# Mutations at an antibody Fv interface with Antitoxin

The target is Antitoxin: MKRIEINKYIVADPQVCHGKPTFVGTRVMVWQVLEMLSAGESSKQIMEAFSSLTERHIKAALDYASSITREGYVVINPKIQVPA

The starting Fv, numbered sequentially along its heavy (H:) and light (L:) chains, is: VH: QVQLQESGPGLVKPSETLSLTCTVSGGSVSSSLYDWGWIRQPPGKGLEWIGSIDHNGDAYYNPSLKSRVTISVDTSKNQFSLKMNSMTAADTAVYYCAREGGLSDSSGTYGTADVVDYWGQGTLVTVSS VL: QSALTQPPSVSGAPGQRVAISCTGSSANIGGDDSVHWYQQLPRTAPKLLIYGNSNRPSGVPDRFSGSQSGTSASLVITGLQPEDEADYFCQSLDTKLQADVFGTGTKVTVL

Predicted starting complex, target first:
Amino acid sequence: MKRIEINKYIVADPQVCHGKPTFVGTRVMVWQVLEMLSAGESSKQIMEAFSSLTERHIKAALDYASSITREGYVVINPKIQVPA
Amino acid sequence: QVQLQESGPGLVKPSETLSLTCTVSGGSVSSSLYDWGWIRQPPGKGLEWIGSIDHNGDAYYNPSLKSRVTISVDTSKNQFSLKMNSMTAADTAVYYCAREGGLSDSSGTYGTADVVDYWGQGTLVTVSS
Amino acid sequence: QSALTQPPSVSGAPGQRVAISCTGSSANIGGDDSVHWYQQLPRTAPKLLIYGNSNRPSGVPDRFSGSQSGTSASLVITGLQPEDEADYFCQSLDTKLQADVFGTGTKVTVL
Repeated sequence: MKRIEINKYIVADPQVCHGKPTFVGTRVMVWQVLEMLSAGESSKQIMEAFSSLTERHIKAALDYASSITREGYVVINPKIQVPA
Repeated sequence: QVQLQESGPGLVKPSETLSLTCTVSGGSVSSSLYDWGWIRQPPGKGLEWIGSIDHNGDAYYNPSLKSRVTISVDTSKNQFSLKMNSMTAADTAVYYCAREGGLSDSSGTYGTADVVDYWGQGTLVTVSS
Repeated sequence: QSALTQPPSVSGAPGQRVAISCTGSSANIGGDDSVHWYQQLPRTAPKLLIYGNSNRPSGVPDRFSGSQSGTSASLVITGLQPEDEADYFCQSLDTKLQADVFGTGTKVTVL
């Protein structure tokens, strides 16, 4: 797996968190921020949990998720039955 | 090679609006790898970040200036712009446009997202009646 | 006023070592944030010198080095040259201000 620059704030680096998307210069994974947002946590709460992040980083996580879903792309784990 | 060039008036009257444009060559303002920023330097003093804009056209600002600053992007001209209302003598400074983030050099080393890797030459804006 | 404090000036003879400090707080340097350094030659725009605490872009001599510890960062110039006479600024992200902040600047004079 090669290092991939996703956008200004987000990278997938095989040497960092096993190549999961992280914020550049940190070990904070993008999915962690997205899960906090979906749980209703505010930008302030997220930045308190991850002191290296700003609102710009949180926005970049949403921009990344939006870009992926705009391409009509759905990641499905083949081991898991999709409910009807 | 990316180059940034500021343009706009060098003289602004008190209470009026400053309008500057930065023209980007050798790169694209639409790239998701970079934000595009404005930074100023009063004569003989330090640097102050004004604000920046991302590839989606969403701007963010220094809290101390946010109420009177607007940054925009024109992708058709490969430019981004600064508008600053209610200018006073304290706003006299050299204004720089800047490219932020996304460093990838021949060694494969990354910079952080907030690093400025290219600066324009700067344009002096004097606020005087 | 800037959140990052630098000495107003330092000086050294050609060939000597000078060090420039950049002192911040837990809201900026003291967190996980990287420190960047810029060189501003007289009457010119700043230029990136060091990024991510210690990395040199292509074309920057290895006599420039950077480090970060605690709430402080340091730029070291070894083998000082006359062309190193310039202003030097540090930069970090301030998470309380949600803004990039620059140091107060240090003038390096070559004697």

All structures and binding outcomes here come from computation, not from experiment.

## 1. H:Gly102 and H:Asp114

Histidine in place of H:Gly102 and glutamine in place of H:Asp114 give a predicted loss against the starting design, which remains the incumbent. The original CDR-H3 residues only graze target Glu5 and Lys8, respectively, and the mutant cannot be placed reliably. Histidine may crowd the loop, or removing an acid near Lys8 may be costly.

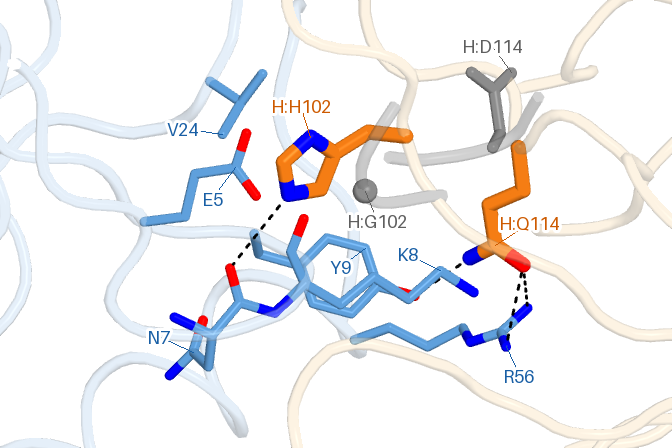
Histidine in place of H:Gly102 and glutamine in place of H:Asp114, with old side chains gray, new ones orange and target residues, including Glu5 and Lys8, blue. Throughout, dashed lines are the polar contacts of just the one model drawn; the text follows the consensus of the predictions, so the two can differ.

## 2. L:Asp32 and L:Asp33

Glycine in place of L:Asp32 and threonine in place of L:Asp33 leave predicted binding about the same, and neither is kept. Both CDR-L1 positions lose some or all of their contact with target Ser52. Meanwhile, L:Thr95 settles against that serine and hydrogen-bonds to the backbone of target Ser51, which may compensate.

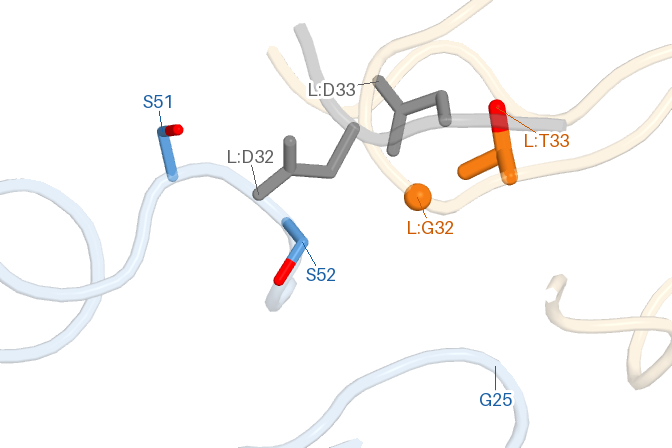
Glycine in place of L:Asp32 and threonine in place of L:Asp33, with target Gly25, Ser51 and Ser52.

## 3. H:Tyr60, H:Glu100, H:Tyr110 and H:Thr112

This design puts phenylalanine in place of H:Tyr60, glutamine in place of H:Glu100, glycine in place of H:Tyr110 and proline in place of H:Thr112. It is less likely to bind, by the model, and is dropped.

No dependable pose emerges. Phenylalanine lacks the hydroxyl with which H:Tyr60 can hydrogen-bond to target Lys8 and Tyr9, and neutral glutamine cannot reproduce the salt bridge from H:Glu100 to Lys8. The other positions make little contact, although glycine and proline could reshape CDR-H3.

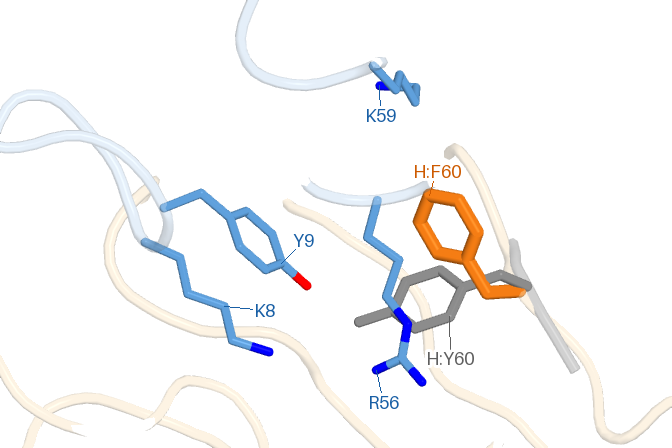
Phenylalanine in place of H:Tyr60, with target Lys8, Tyr9 and Arg56.

## 4. H:Leu33 and H:Asp35

With arginine in place of H:Leu33 and tryptophan in place of H:Asp35, the Fv is expected to be a weaker binder, so the incumbent stands. In CDR-H1, the leucine rests against target Glu5 and Asn7, while the aspartate forms a salt bridge with Lys8 and a hydrogen bond with Tyr9. The mutant's placement is uncertain, but a bulky, uncharged indole is plausibly a poor partner for the lysine.

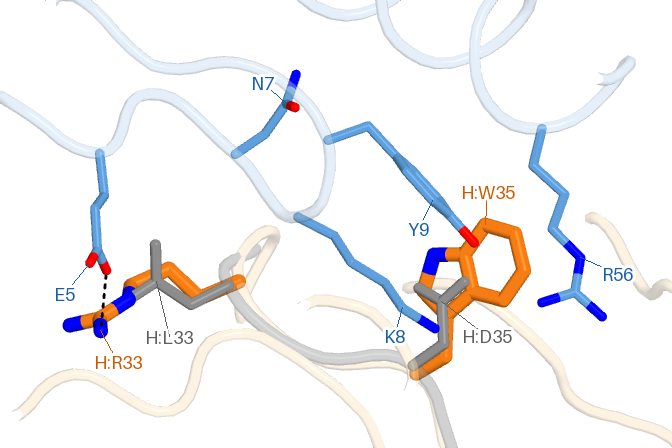
Arginine in place of H:Leu33 and tryptophan in place of H:Asp35, with target Glu5, Asn7 and Lys8.

## 5. H:Glu100 and L:Gln98

Aspartate in place of H:Glu100 and glutamate in place of L:Gln98 produce a predicted gain, and both enter the incumbent. The shorter heavy-chain acid preserves the salt bridge to target Lys8. In CDR-L3, L:Glu98 leaves target Met47 to lie against Thr54 and Glu55, keeps the hydrogen bond to the Glu55 backbone and adds a backbone hydrogen bond to Arg56. These contacts may outweigh repulsion from Glu55, though neither mutation is tested alone.

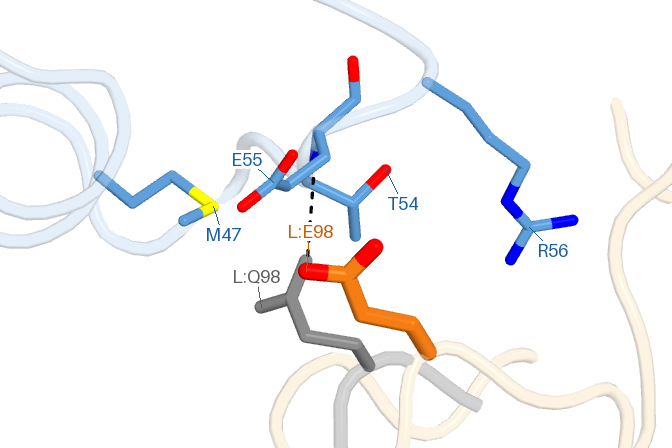
Glutamate in place of L:Gln98, with target Met47, Thr54, Glu55 and Arg56.

## 6. H:Leu33, H:Asn56, H:Leu103 and L:Glu98

Arginine in place of H:Leu33, aspartate in place of H:Asn56, tyrosine in place of H:Leu103 and aspartate in place of L:Glu98 bring no clear predicted change, and none is retained.

Salt bridges appear from H:Arg33 to target Glu5, H:Asp56 to target Lys59 and L:Asp98 to target Arg56, while H:Tyr103 merely brushes Glu5. However, these positions give up contacts with target Asn7 and Glu55, and a hydrogen bond to target Asp63 becomes a meeting of like charges. The exchanges appear to cancel. Arginine's tolerance here also points toward tryptophan as the problem in design 4.

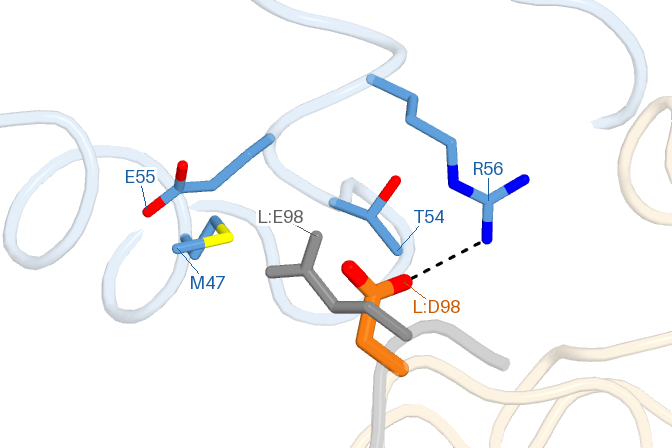
Aspartate in place of L:Glu98, with target Thr54, Glu55 and Arg56.

## 7. H:Ser32 and L:Asp33

Carrying glutamine in place of H:Ser32 and leucine in place of L:Asp33, the Fv is about as likely to bind, by the model, and the incumbent stays. Glutamine keeps the main-chain hydrogen bond with target Lys8, adds one to the Ile6 backbone and leans on Asn7. Leucine just reaches target Ser52. Any benefit may be offset as L:Glu98 loses its packing against target Thr54 and its hydrogen bond to Glu55.

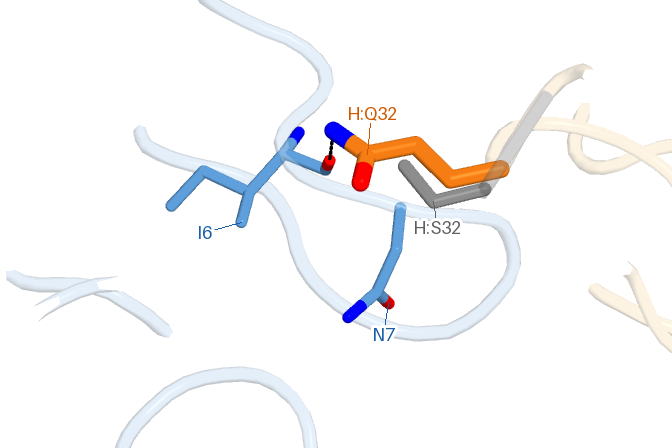
Glutamine in place of H:Ser32, with target Ile6 and Asn7.

## 8. H:Ser32, H:Ser104, L:Asp33 and L:Asp100

Glutamine in place of H:Ser32 and leucine in place of L:Asp33 return, joined by tyrosine in place of H:Ser104 and leucine in place of L:Asp100. This design is expected to be a stronger binder and becomes the incumbent.

Where serine scarcely meets target Glu5, H:Tyr104 spreads across Arg3, Glu5, Val11 and Val24, a surface whose valines and long side-chain stems suit a ring. H:Gln32 repeats its contacts, L:Leu33 sits against target Ser52, and H:Asp114 gains packing and a hydrogen bond with target Tyr9. Comparison with design 7 suggests that the added pair matters. Tyrosine is the likelier contributor, since L:Leu100 makes no lasting target contact.

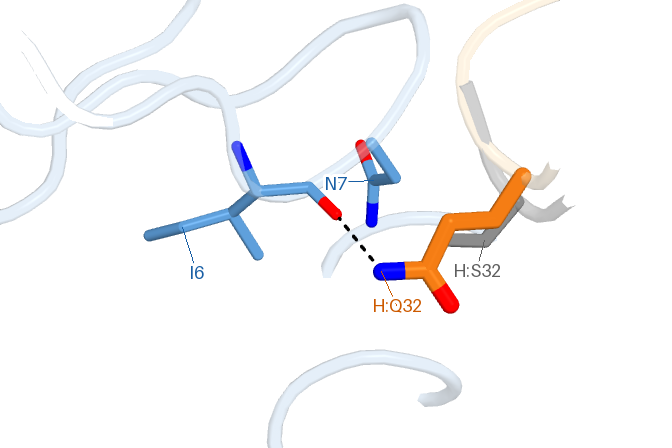
Glutamine in place of H:Ser32, shown beside target Ile6 and Asn7.

## 9. H:Tyr60 and H:Gly111

Asparagine in place of H:Tyr60 and proline in place of H:Gly111 cause a large predicted loss and are discarded. In the incumbent, the tyrosine hydrogen-bonds to target Lys8 and lies against Arg56, while the glycine backbone hydrogen-bonds to that of target Gly25. No reliable complex is found. Asparagine may be too short, and proline, which is rigid and lacks an amide hydrogen, may disrupt the backbone pairing.

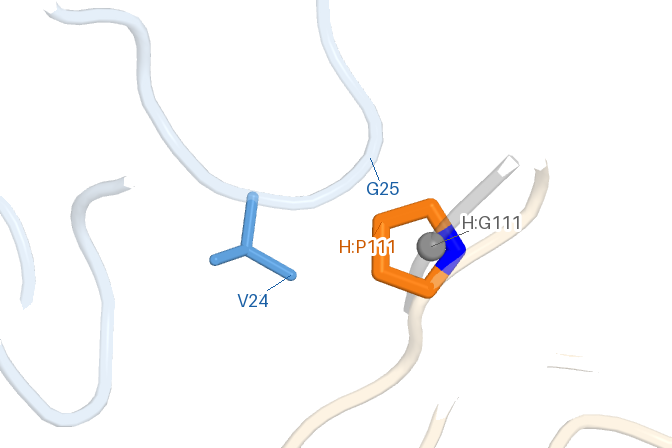
Proline in place of H:Gly111, with target Val24 and Gly25.

## 10. H:Asp35, H:Tyr60, H:Thr109 and L:Gly31

The mutations are asparagine in place of H:Asp35, leucine in place of H:Tyr60, tryptophan in place of H:Thr109 and methionine in place of L:Gly31. By the model, this design is far less likely to bind, and it is set aside.

Its pose is unresolved, but the first two mutations remove a charge and a hydroxyl that serve target Lys8. The others add bulk where contact is only glancing, near target Asp13, Gln15 and Val16 for H:Thr109, and Ser51 and Ser52 for L:Gly31. Either effect could contribute.

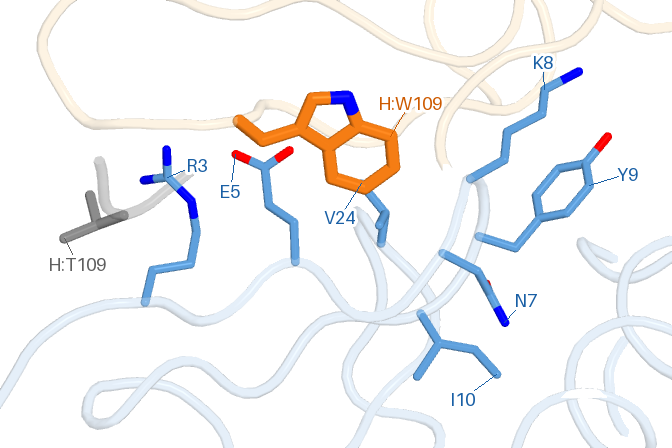
Tryptophan in place of H:Thr109, overlaid on the incumbent's pose, with target residues including Lys8, Tyr9 and Val24.

## 11. H:Tyr34 and H:His55

Arginine in place of H:Tyr34 and tyrosine in place of H:His55 yield a predicted gain, and both are carried forward. Before and after, the first position, in CDR-H1, has no persistent target partner, and the second, in CDR-H2, only skims target Asp63. The contacts do not explain the gain.

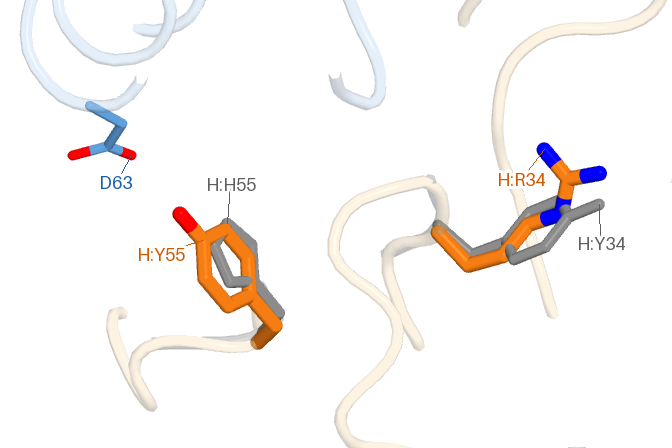
Arginine in place of H:Tyr34 and tyrosine in place of H:His55, with target Asp63.

## 12. H:Gly111

With leucine in place of H:Gly111, the Fv is expected to be a far weaker binder, and glycine stays. In this incumbent the glycine lightly touches target Val24 and Gly25, whereas the mutant has no trustworthy placement. This lone mutation shows that the position matters to the prediction. A need for minimal bulk, or for a backbone shape that favors glycine, would fit both leucine here and proline in design 9.

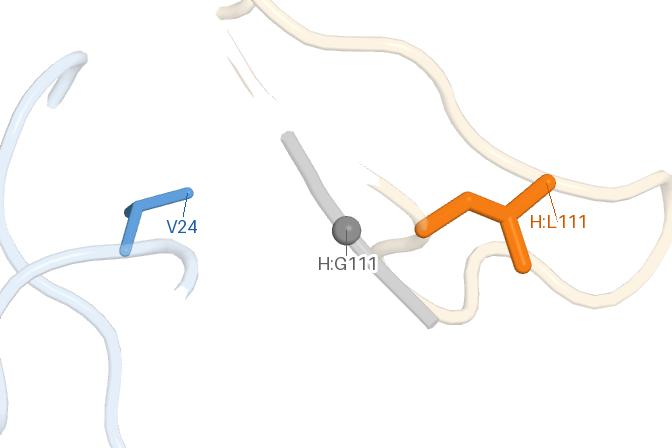
Leucine in place of H:Gly111, with target Val24.

## 13. H:Val29 and H:Tyr104

Isoleucine in place of H:Val29 and glutamate in place of H:Tyr104 give a large predicted loss, leaving the incumbent unchanged. Neither valine nor isoleucine steadily engages the target, and glutamate keeps none of the ring's contacts with target Arg3, Glu5, Val11 and Val24. The pose shifts, H:Gln32 comes away from target Asn7, and L:Glu98 loses its hydrogen bond to target Glu55. An acid probably suits this partly nonpolar patch poorly, especially beside Glu5, although the mutation is not isolated.

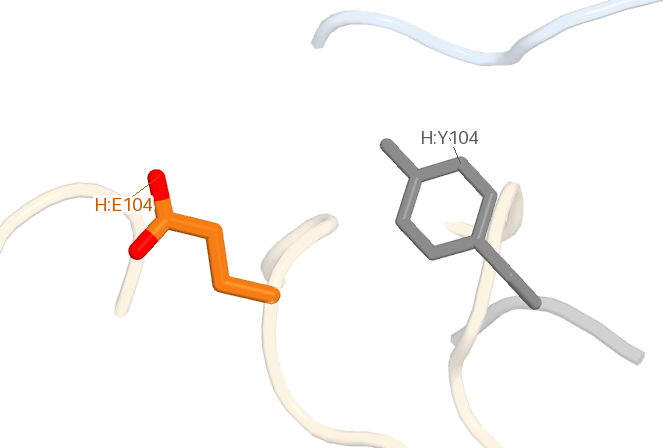
Glutamate in place of H:Tyr104, with the old binder overlaid on the new pose and no target residue near enough to draw.

## 14. H:Val116

Isoleucine in place of H:Val116 makes the Fv more likely to bind, by the model, and joins the incumbent. Neither residue at this CDR-H3 position holds a contact with the target, so the interface offers no direct explanation. The extra carbon might help to support the loop.

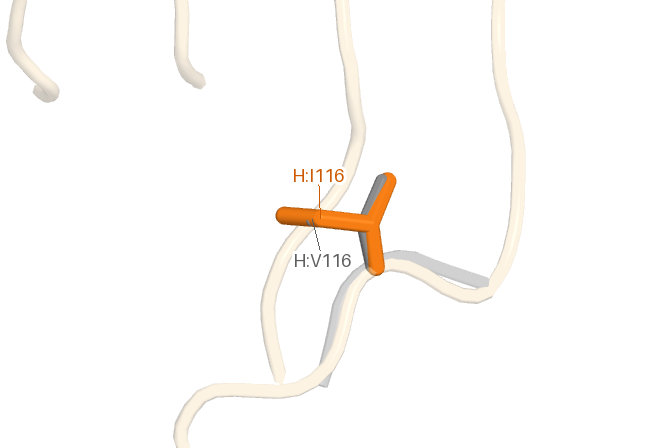
Isoleucine in place of H:Val116, with no target residue near enough to draw.

## 15. H:Leu33, H:Tyr60, H:Tyr110 and L:Glu98

This design combines isoleucine in place of H:Leu33, phenylalanine in place of H:Tyr60, tryptophan in place of H:Tyr110 and lysine in place of L:Glu98. The predicted loss is large, and none is adopted.

Without a credible mutant pose, the causes are conjectural. H:Tyr110 by now lies against target Val16 and Arg27 and hydrogen-bonds to the latter, an arrangement tryptophan may not fit. Phenylalanine removes a hydroxyl partner of target Lys8, and isoleucine could disturb packing at Glu5 and Asn7. Lysine might complement target Glu55, but any such benefit fails to rescue the combination.

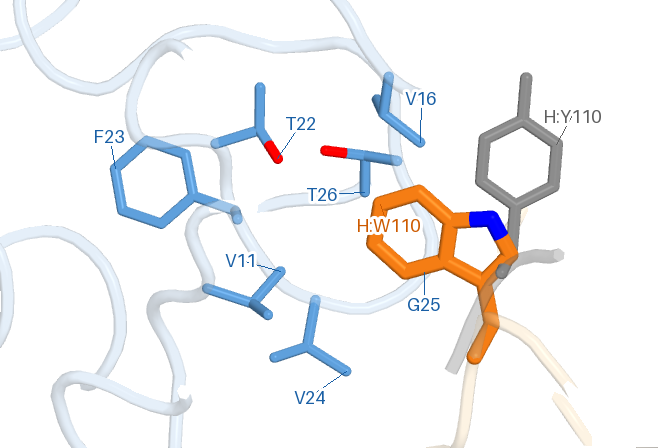
Tryptophan in place of H:Tyr110, with target residues including Val16, Val24 and Gly25.

## The resulting design and the target's preferences

The best design overall is design 14: VH: QVQLQESGPGLVKPSETLSLTCTVSGGSVSSQLRDWGWIRQPPGKGLEWIGSIDYNGDAYYNPSLKSRVTISVDTSKNQFSLKMNSMTAADTAVYYCARDGGLYDSSGTYGTADVIDYWGQGTLVTVSS VL: QSALTQPPSVSGAPGQRVAISCTGSSANIGGDLSVHWYQQLPRTAPKLLIYGNSNRPSGVPDRFSGSQSGTSASLVITGLQPEDEADYFCQSLDTKLEALVFGTGTKVTVL

It carries H:Gln32, H:Arg34, H:Tyr55, H:Asp100, H:Tyr104, H:Ile116, L:Leu33, L:Glu98 and L:Leu100. It is expected to be a far stronger binder than the start, with moderate confidence in the modelled interface.

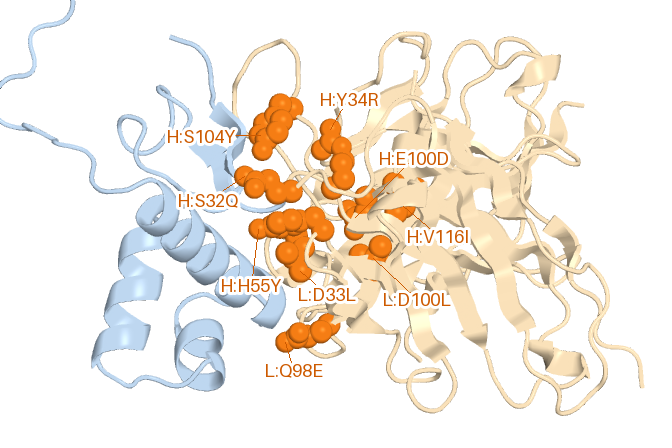
The final complex, with the target pale blue, the binder pale orange and side chains that differ from the start as orange spheres.

The predictions favor an acidic, hydrogen-bonding surround for target Lys8, supplied by H:Asp35, H:Asp100, H:Asp114, H:Tyr60 and the backbone of H:Gln32. Further acids, H:Asp54 and H:Asp58, meet the target's basic patch at Arg56 and Lys59. In CDR-H3, the preferred arrangement has the ring of H:Tyr104 over target Val11 and Val24, H:Tyr110 against target Val16 and Arg27, and H:Gly111 beside target Gly25. H:Leu33, L:Leu33 and L:Glu98 add packing at positions that tolerate some variation.

They disfavor bulk at H:Gly111 and, on the evidence of combined mutations, an acid in place of H:Tyr104, replacement of H:Tyr60 or removal of the acids around target Lys8. Extra salt bridges appear to offer little predicted benefit when they displace existing packing and hydrogen bonds.